# Substitutions in an antibody Fv designed against a Kingella negevensis GIY-YIG nuclease superfamily protein

The target is a GIY-YIG nuclease superfamily protein from Kingella negevensis, possibly a single domain of it.

Target sequence: MWSVYLILCDDETLYCGITNNAPMRLIAHQSGKGARYTRMRGVKQMREIVSQLANRSEASKWEWTIKQMTRQEKWAFWESGVVAHTETPNK

Starting Fv, numbered sequentially along each chain: VH: EVKLVESGGGLVQPGGSRKLSCAASGFTDDGLYQAWVRQAPGKGPEWVAFIFEILYLKYYADTVTGRFTISRENAKNTLYLEMSSLRSEDTAMYYCARKGDDEGAAGVLYYWGQGTSVTVSS VL: DVVMTQTPLSLPVSLGDQASISCRSSQSLDDDDGPTYLHWYLQKPGQSPKLLIYKVSNPASGVPDRFSGSGSGTDFTLKISRVEAEDLGVYFCSQRFSFTVTFGGGTKLEIK

Modelled complex:
Amino acid sequence: MWSVYLILCDDETLYCGITNNAPMRLIAHQSGKGARYTRMRGVKQMREIVSQLANRSEASKWEWTIKQMTRQEKWAFWESGVVAHTETPNK
Amino acid sequence: EVKLVESGGGLVQPGGSRKLSCAASGFTDDGLYQAWVRQAPGKGPEWVAFIFEILYLKYYADTVTGRFTISRENAKNTLYLEMSSLRSEDTAMYYCARKGDDEGAAGVLYYWGQGTSVTVSS
Amino acid sequence: DVVMTQTPLSLPVSLGDQASISCRSSQSLDDDDGPTYLHWYLQKPGQSPKLLIYKVSNPASGVPDRFSGSGSGTDFTLKISRVEAEDLGVYFCSQRFSFTVTFGGGTKLEIK
């Protein structure tokens, strides 16, 4: 099962990624082997903002979509998760 | 050749309902970012609703919240706008728009249809 | 909501002139995570809006080099280096900052 996560960086920016193993992915980011963005900016915390995705292809589509969002929009997902903002779960 | 075609407009009485469609063709479509935008005669464009389809994320302008519903049927590559409790101020040309093809334009309303006209008049 | 204010409302020009259109937002559109979602559209009579410039300064496909966009924060500018007849119409800026999209009121580029 795949998830989409946000990393809150030391400079308060938000990095979006995907994983099927969040604990190992966090370790990779913390050790500077996750992404250049998070290595350059530091890692405060990781949150899975959506989970239970069937495969990498689906997760990649979510990642790409979230990367098109502003920090203000990603911050809303950081606080409440993506599901809390979707119309489908609330309808 | 990429193409967006709106349909379903027409004359409707106040309090009535309409369902607009936007058929997309020529896209390798994932439908990630799409919107309805309307334009009243002599006015600037007004955003009505957008959808980030893969996220199931939908947002509405305050002027239509509770009355309009945006949705998408992926099998038909078609975007919908269900409109209810229509008012005279909803009279406008309704355009559908969608993201561009490349990464830089994926979060941008890049492609637009020619629109479908909705007139709310008693 | 972020309010977009365009100036001027009408811009009379002669063909070949340089034109400059301003768009001002009610709050900063700067984004520490990525690009600013500020875009420019041209609408000719009886047509839908057509994207000219996206994310402040990126030309859409097929847009001539005479169009350029710039700005940051709350102040954004579209420039046309040499106005041609096909450039006449109404120009709109638009933005997305926090889940909503707003458009400017428009600037009509017209012949003197």
């Amino acid at each position: 099962m795949w998830s989409v996560y946000l990393i809150l960086c030391d400079d308060e920016t938000l990095y979006c990624g995907i994983t099927n193993n969040a604990p190992m992915r966090l370790i990779a980011h913390q050790s500077g082997k996750g992404a250049r963005y998070t290595r350059m900016r530091g890692v405060k915390q990781m949150r899975e903002i959506v989970s239970q995705l069937a495969n990498r292809s689906e997760a990649s589509k979510w990642e790409w979509t979230i990367k098109q969002m502003t920090r203000q929009e990603k911050w809303a997902f950081w606080e409440s998760g993506v599901v809390a903002h979707t119309e489908t779960p609330n309808k | 050749e990429v193409k967006l075609v709106e349909s379903g407009g027409g004359l409707v009485q106040p309090g009535g309902s309409r369902k607009l469609s936007c058929a997309a063709s020529g896209f390798t479509d994932d439908g990630l970012y799409q919107a309805w935008v309307r334009q009243a005669p002599g006015k600037g464009p007004e955003w009505v609703a957008f959808i980030f389809e893969i996220l199931y994320l939908k947002y509405y302008a305050d002027t239509v919240t509770g009355r309009f519903t945006i949705s998408r049927e992926n099998a038909k590559n078609t975007l919908y706008l269900e409109m209810s409790s229509l008012r005279s101020e909803d009279t406008a040309m309704y355009y559908c728009a969608r993201k561009g093809d490349d990464e830089g334009a994926a979060g941008v309303l890049y492609y637009w249809g020619q629109g479908t006209s909705v007139t709310v008049s008693s | 909501d972020v309010v977009m204010t365009q100036t001027p409302l009408s811009l009379p020009v002669s063909l070949g002139d340089q034109a400059s259109i301003s768009c001002r937002s009610s709050q900063s559109l700067d984004d520490d995570d990525g690009p600013t979602y500020l875009h420019w559209y041209l609408q000719k009579p009886g047509q839908s809006p057509k994207l000219l410039i996206y994310k402040v300064s990126n030309p859409a496909s097929g847009v001539p080099d005479r169009f350029s966009g710039s700005g940051s924060g709350t102040d954004f500018t579209l420039k046309i280096s040499r106005v041609e007849a096909e450039d006449l119409g109404v120009y709109f800026c638009s933005q997305r900052f926090s889940f909503t999209v707003t458009f400017g009121g428009g600037t009509k580029l017209e012949i003197k």

All structures and binding effects described here come from computation rather than measurement.

## Round 1: VH F52W and I54V

Both substitutions lie in CDR-H2. In the starting design, VH Phe52 rests against target Thr65 and Met69, and VH Ile54 against target Lys61, Trp62 and Thr65.

The pair is predicted to be helpful, and the variant becomes the incumbent. Trp52 keeps the contacts of the phenylalanine and also reaches Gln68, while Val54 stays on Lys61 and Trp62 but gives up Thr65. The larger indole may cover more of this target helix, with the shorter valine leaving it room, although neither substitution can be credited alone.

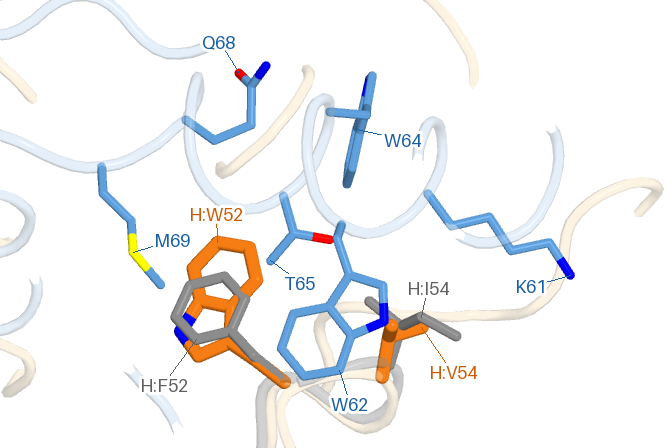
VH F52W and I54V with target Lys61, Trp62, Trp64, Thr65, Gln68 and Met69, showing old side chains in gray, new ones in orange and target residues in blue. In every panel, a dashed line is a polar contact in that particular model; a bond that most other predictions lack is treated as absent in the text.

## Round 2: VL F97V and F99V

Two CDR-L3 phenylalanines become valines. VL Phe97 lies against target Gln72 and hydrogen-bonds through its backbone to Thr70. VL Phe99 contacts target Glu73, Ala76 and Phe77, with a backbone hydrogen bond to Glu73.

This combination is expected to hurt badly, and the incumbent stays. The variant cannot be placed reliably on the target. Valine probably fills too little of the space left by one or both rings.

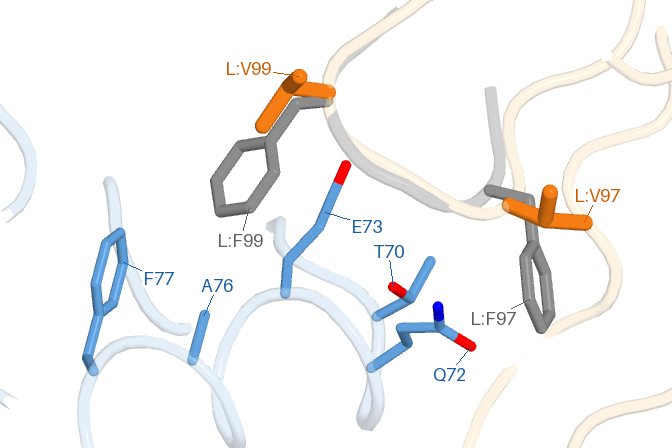
VL F97V and F99V, laid onto the earlier design's pose, with target Thr70, Gln72, Glu73, Ala76 and Phe77.

## Round 3: VL F97N

Asparagine replaces VL Phe97, whose ring meets target Gln72 and whose backbone bonds to Thr70.

Even alone, the substitution is predicted to be severely damaging, and it is dropped. No dependable binding mode emerges. A short, polar side chain may offer too little carbon surface to lie against Gln72 and steady the loop.

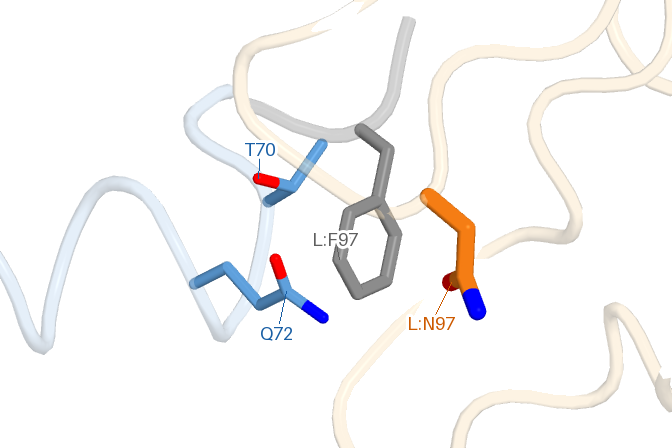
VL F97N with target Thr70 and Gln72.

## Round 4: VL S98V

VL Ser98 sits between the CDR-L3 phenylalanines and only grazes target Gln72 and Glu73.

Valine here is predicted to be very harmful, so serine remains. Val98 does settle against Gln72, and VH Tyr56 gains target His85. However, VH Trp52 loses Gln68, and VH Leu57 loses His85 and Thr86. The branched side chain may alter the loop enough to disturb how the whole Fv sits.

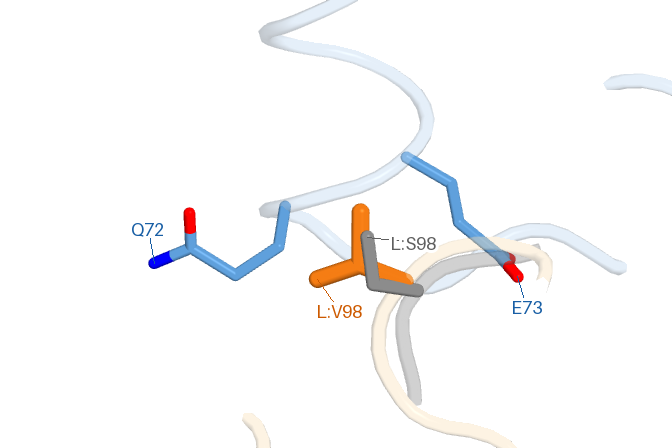
VL S98V with target Gln72 and Glu73.

## Round 5: VH L55F and VL Y37K

VH Leu55 in CDR-H2 nestles among target Trp62, Thr65, Ile66 and Met69. VL Tyr37 in CDR-L1 contacts target Thr70 and hydrogen-bonds to the backbone of Gln68.

Together the substitutions are expected to hurt greatly, and neither is kept. The position of the Fv becomes uncertain. Phenylalanine may crowd the leucine's site, or flexible, charged lysine may fail to reproduce the tyrosine's ring contact and hydrogen bond.

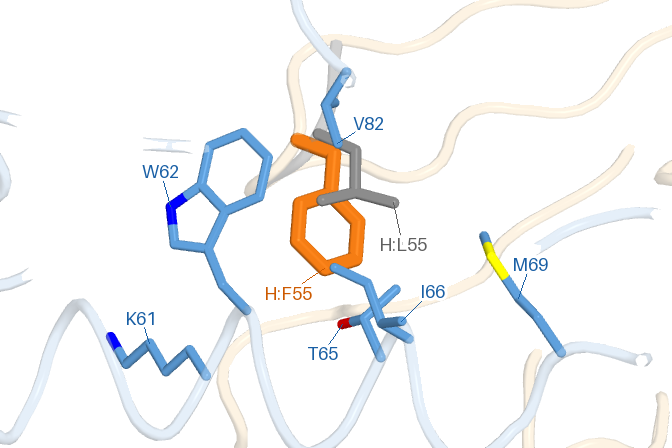
VH L55F, laid onto the earlier design's pose, with target Lys61, Trp62, Thr65, Ile66, Met69 and Val82.

## Round 6: VL F97I

Isoleucine takes the place of the VL Phe97 ring beside target Gln72, where the binder backbone bonds to Thr70.

The substitution is predicted to be harmless, but with no clear gain the incumbent keeps phenylalanine. Ile97 preserves both interactions. Set against the asparagine result, this suggests that sufficient nonpolar surface matters more here than aromaticity.

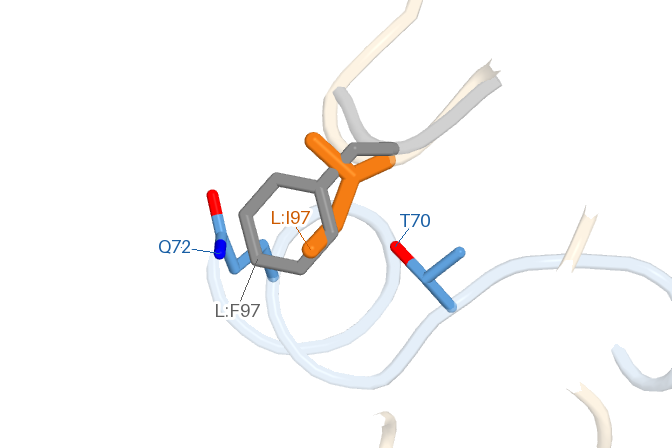
VL F97I with target Thr70 and Gln72.

## Round 7: VL D33E and Y37K

VL Asp33 in CDR-L1 touches target Thr13, Leu14, Arg71 and Lys74, hydrogen-bonds to the Leu14 backbone and forms a salt bridge with Lys74. VL Tyr37 meets target Thr70 and the Gln68 backbone.

The pair is predicted to be highly damaging and is discarded. No trustworthy complex is obtained. Glutamate keeps the charge, but its extra methylene may misplace the carboxylate. Y37K is shared with the similarly poor variant of round 5, which makes it a suspect, though it is never tested alone.

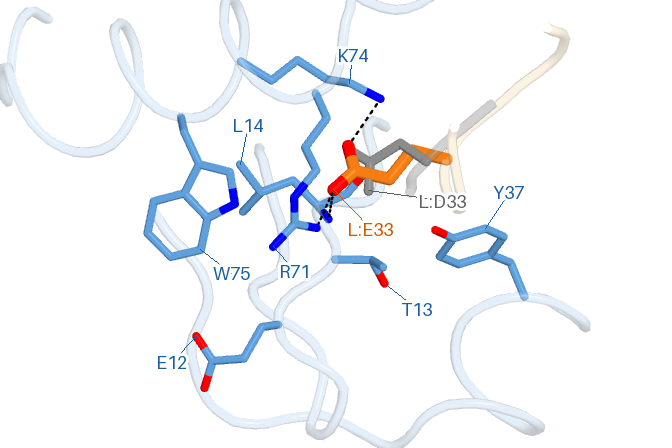
VL D33E with target Glu12, Thr13, Leu14, Tyr37, Arg71, Lys74 and Trp75.

## Round 8: VL S98G

Glycine removes the side chain of VL Ser98, which lightly brushes target Gln72 and Glu73.

This is expected to hurt considerably, and the incumbent stands. The Fv finds no well-defined placement, an effect that the serine's slight contacts do not explain. Since valine also fares poorly, serine may support a CDR-L3 shape that glycine loosens and valine distorts.

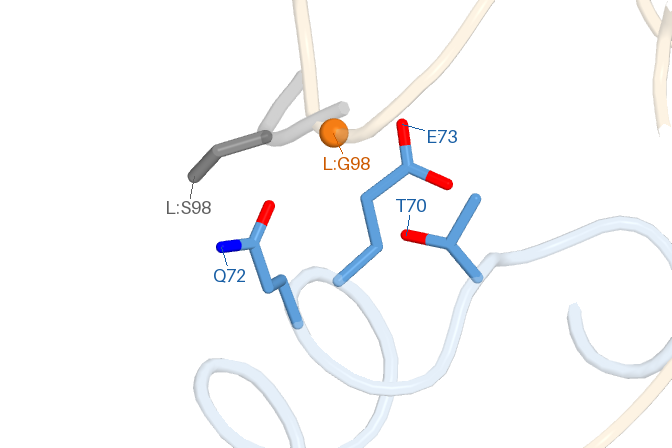
VL S98G with target Thr70, Gln72 and Glu73.

## Round 9: VH L57P

VH Leu57 in CDR-H2 lies against target Phe77, His85 and Thr86.

Proline is predicted to be harmful and is not carried forward. Pro57 makes no persistent contact with the target, and the Fv shifts. VH Val54 gains Thr65, but VH Leu55 loses Ile66 and VH Ala106 loses Gln68. Proline probably lacks the reach of leucine, and its constrained backbone may also reshape the loop.

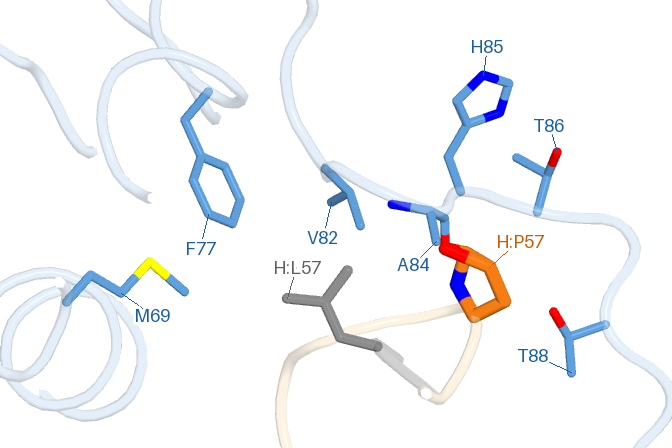
VH L57P with target Met69, Phe77, Val82, Ala84, His85, Thr86 and Thr88.

## Round 10: VH Y59D and G107S

VH Tyr59 in CDR-H2 makes marginal contact with target His85, as VH Gly107 in CDR-H3 does with target Gln68.

The prediction is that the pair is very damaging, and both original residues stay. How the variant would dock is unresolved. Such faint contacts do not account for the result, but losing the aromatic ring or the glycine's backbone freedom could disturb the loops themselves.

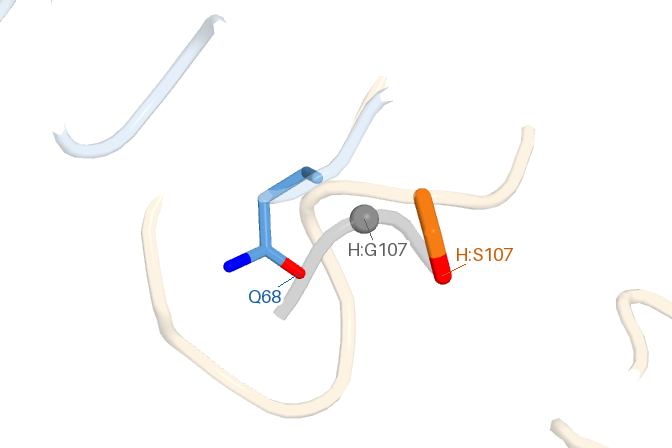
VH G107S with target Gln68.

## Round 11: VH K58M and VL K55L

Two lysines become nonpolar residues. VH Lys58 in CDR-H2 has no lasting contact with the target, and VL Lys55 in CDR-L2 only skims target Gln68.

These substitutions are expected to hurt substantially and are set aside. The modelled complex is unreliable, and direct contacts offer no explanation. The lost positive charge may matter, for instance near target Glu87, but the two effects cannot be separated.

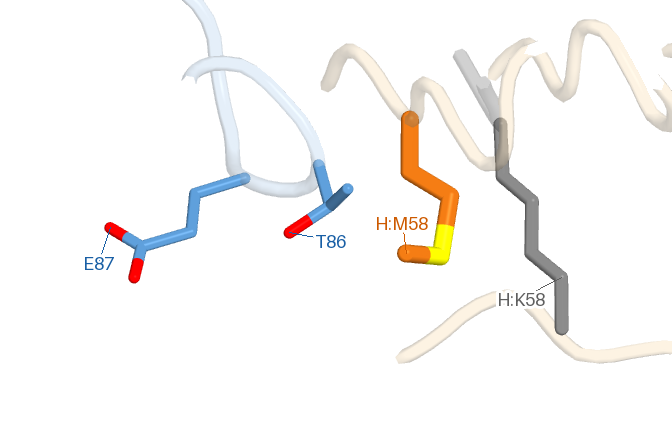
VH K58M with target Thr86 and Glu87.

## Round 12: VL D32K

This substitution reverses a charge within a run of aspartates in CDR-L1. VL Asp32 has only glancing contact with target Thr13 and Arg71.

Lysine is predicted to be advantageous, and the variant becomes the incumbent, retaining VH F52W and I54V. Lys32 lies against Arg71, presumably through its aliphatic stem, since the two like charges would not attract. The reversal may also ease repulsion within the acidic loop and with nearby target Asp11 and Glu12, although no new salt bridge appears.

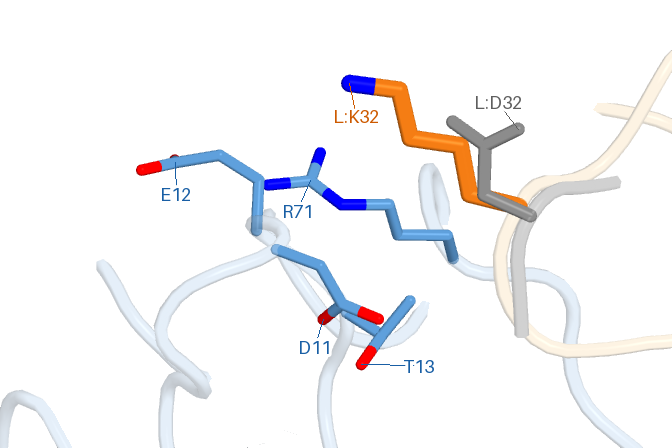
VL D32K with target Asp11, Glu12, Thr13 and Arg71.

## Round 13: VH L55I and VL F97R

In the incumbent, VH Leu55 contacts target Trp62, Thr65, Ile66, Met69 and Phe77. VL Phe97 rests on target Gln72, with its backbone bonded to Thr70.

The combination is predicted to be tolerated without clear benefit, so it is not adopted. Ile55 retains Trp62, Thr65 and Ile66 but loses Met69 and Phe77. Arg97 keeps the backbone bond and hydrogen-bonds to Gln72, while VH Tyr59 and Tyr60 gain target Asn90 and Pro89, respectively. Gains and losses may cancel, and the long arginine stem may supply surface that asparagine lacks.

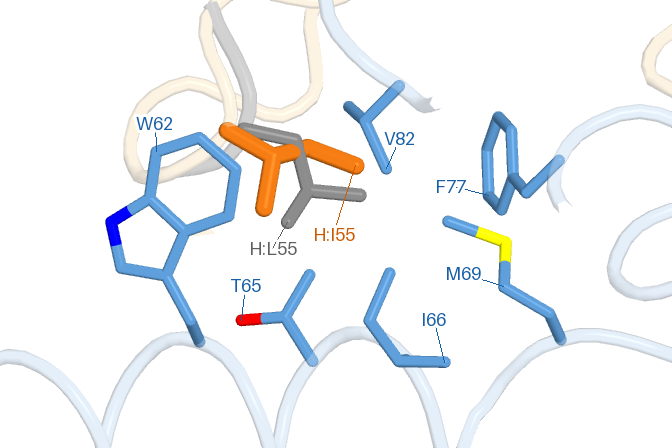
VH L55I with target Trp62, Thr65, Ile66, Met69, Phe77 and Val82.

## Round 14: VH E103D

VH Glu103 in CDR-H3 sits at the margin of the interface, just reaching target Trp64 and Gln68.

Shortening it to aspartate is predicted to be harmless, with no evident advantage, and glutamate is retained. Asp103 forms a hydrogen bond to Trp64. A bond at this edge probably competes with water and so adds little.

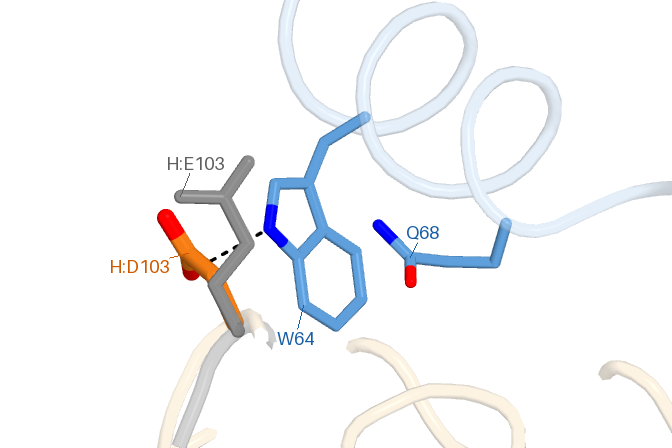
VH E103D with target Trp64 and Gln68.

## Round 15: VH A106I and VL F97H

VH Ala106 in CDR-H3 fits against target Trp64 and Gln68. VL Phe97 contacts target Gln72 and, through its backbone, Thr70.

The pair is expected to hurt, and the incumbent is unchanged. Ile106 touches the same residues as alanine. His97 keeps the backbone bond and hydrogen-bonds to Gln72, which VL Ser98 now also contacts, but VH Trp52 loses Gln68. Isoleucine may crowd Gln68 away from the tryptophan, or histidine may be a poorer surface than phenylalanine; neither is isolated.

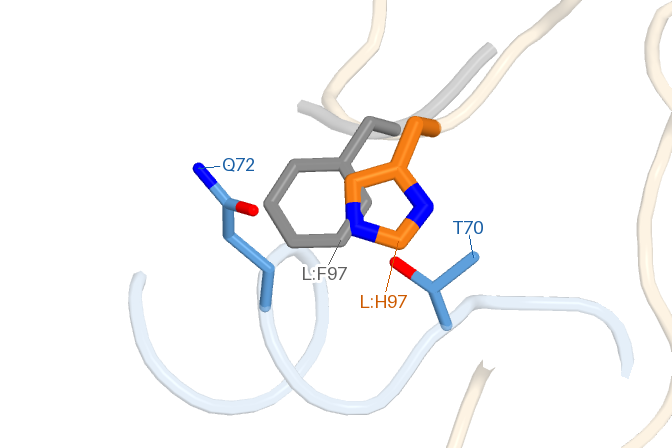
VL F97H with target Thr70 and Gln72.

## Final design

The best design is the round 12 variant, carrying VH F52W, VH I54V and VL D32K. It is predicted to be a large improvement on the start, with moderate confidence in the modelled interface.

Final Fv: VH: EVKLVESGGGLVQPGGSRKLSCAASGFTDDGLYQAWVRQAPGKGPEWVAFIWEVLYLKYYADTVTGRFTISRENAKNTLYLEMSSLRSEDTAMYYCARKGDDEGAAGVLYYWGQGTSVTVSS VL: DVVMTQTPLSLPVSLGDQASISCRSSQSLDDKDGPTYLHWYLQKPGQSPKLLIYKVSNPASGVPDRFSGSGSGTDFTLKISRVEAEDLGVYFCSQRFSFTVTFGGGTKLEIK

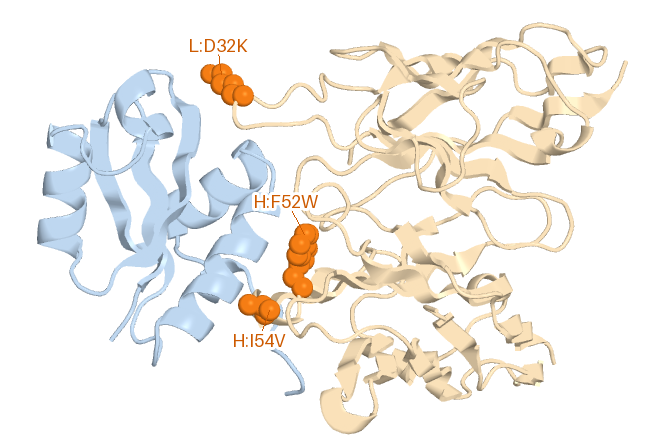
The whole final complex, with the target in pale blue, the binder in pale orange and side chains that differ from the start as orange spheres.

## What the predictions favor

The predictions favor a nonpolar CDR-H2 face on the target's helices. VH Trp52 covers Thr65, Gln68 and Met69, and VH Val54 meets Lys61 and Trp62. VH Leu55 spans Trp62 to Met69 and joins VH Leu57 on Phe77. Alongside them, VH Asp30 forms a salt bridge with Lys61, and the small VH Ala106 fits against Trp64 and Gln68.

The light chain supplies most of the polar anchoring. VL Asp33 engages Lys74 and the Leu14 backbone, while VL Asp31 bonds to the Arg71 backbone, with lysine preferred to aspartate between them. VL Tyr37 and Arg96 bond to the Gln68 backbone, and Arg96 also pairs with Glu73. In CDR-L3, the models favor Phe99 against Ala76 and Phe77, serine at 98, and a substantial side chain at 97: phenylalanine, isoleucine or, alongside VH L55I, arginine.

The clearest substitutions to avoid are asparagine at VL 97, valine or glycine at VL 98, and proline at VH 57. Valines at both VL 97 and 99, and the pairs containing VL Y37K, are also disfavored, though the individual contributions are unknown. Residues with little target contact are not necessarily free to change, and an added hydrogen bond need not improve predicted binding.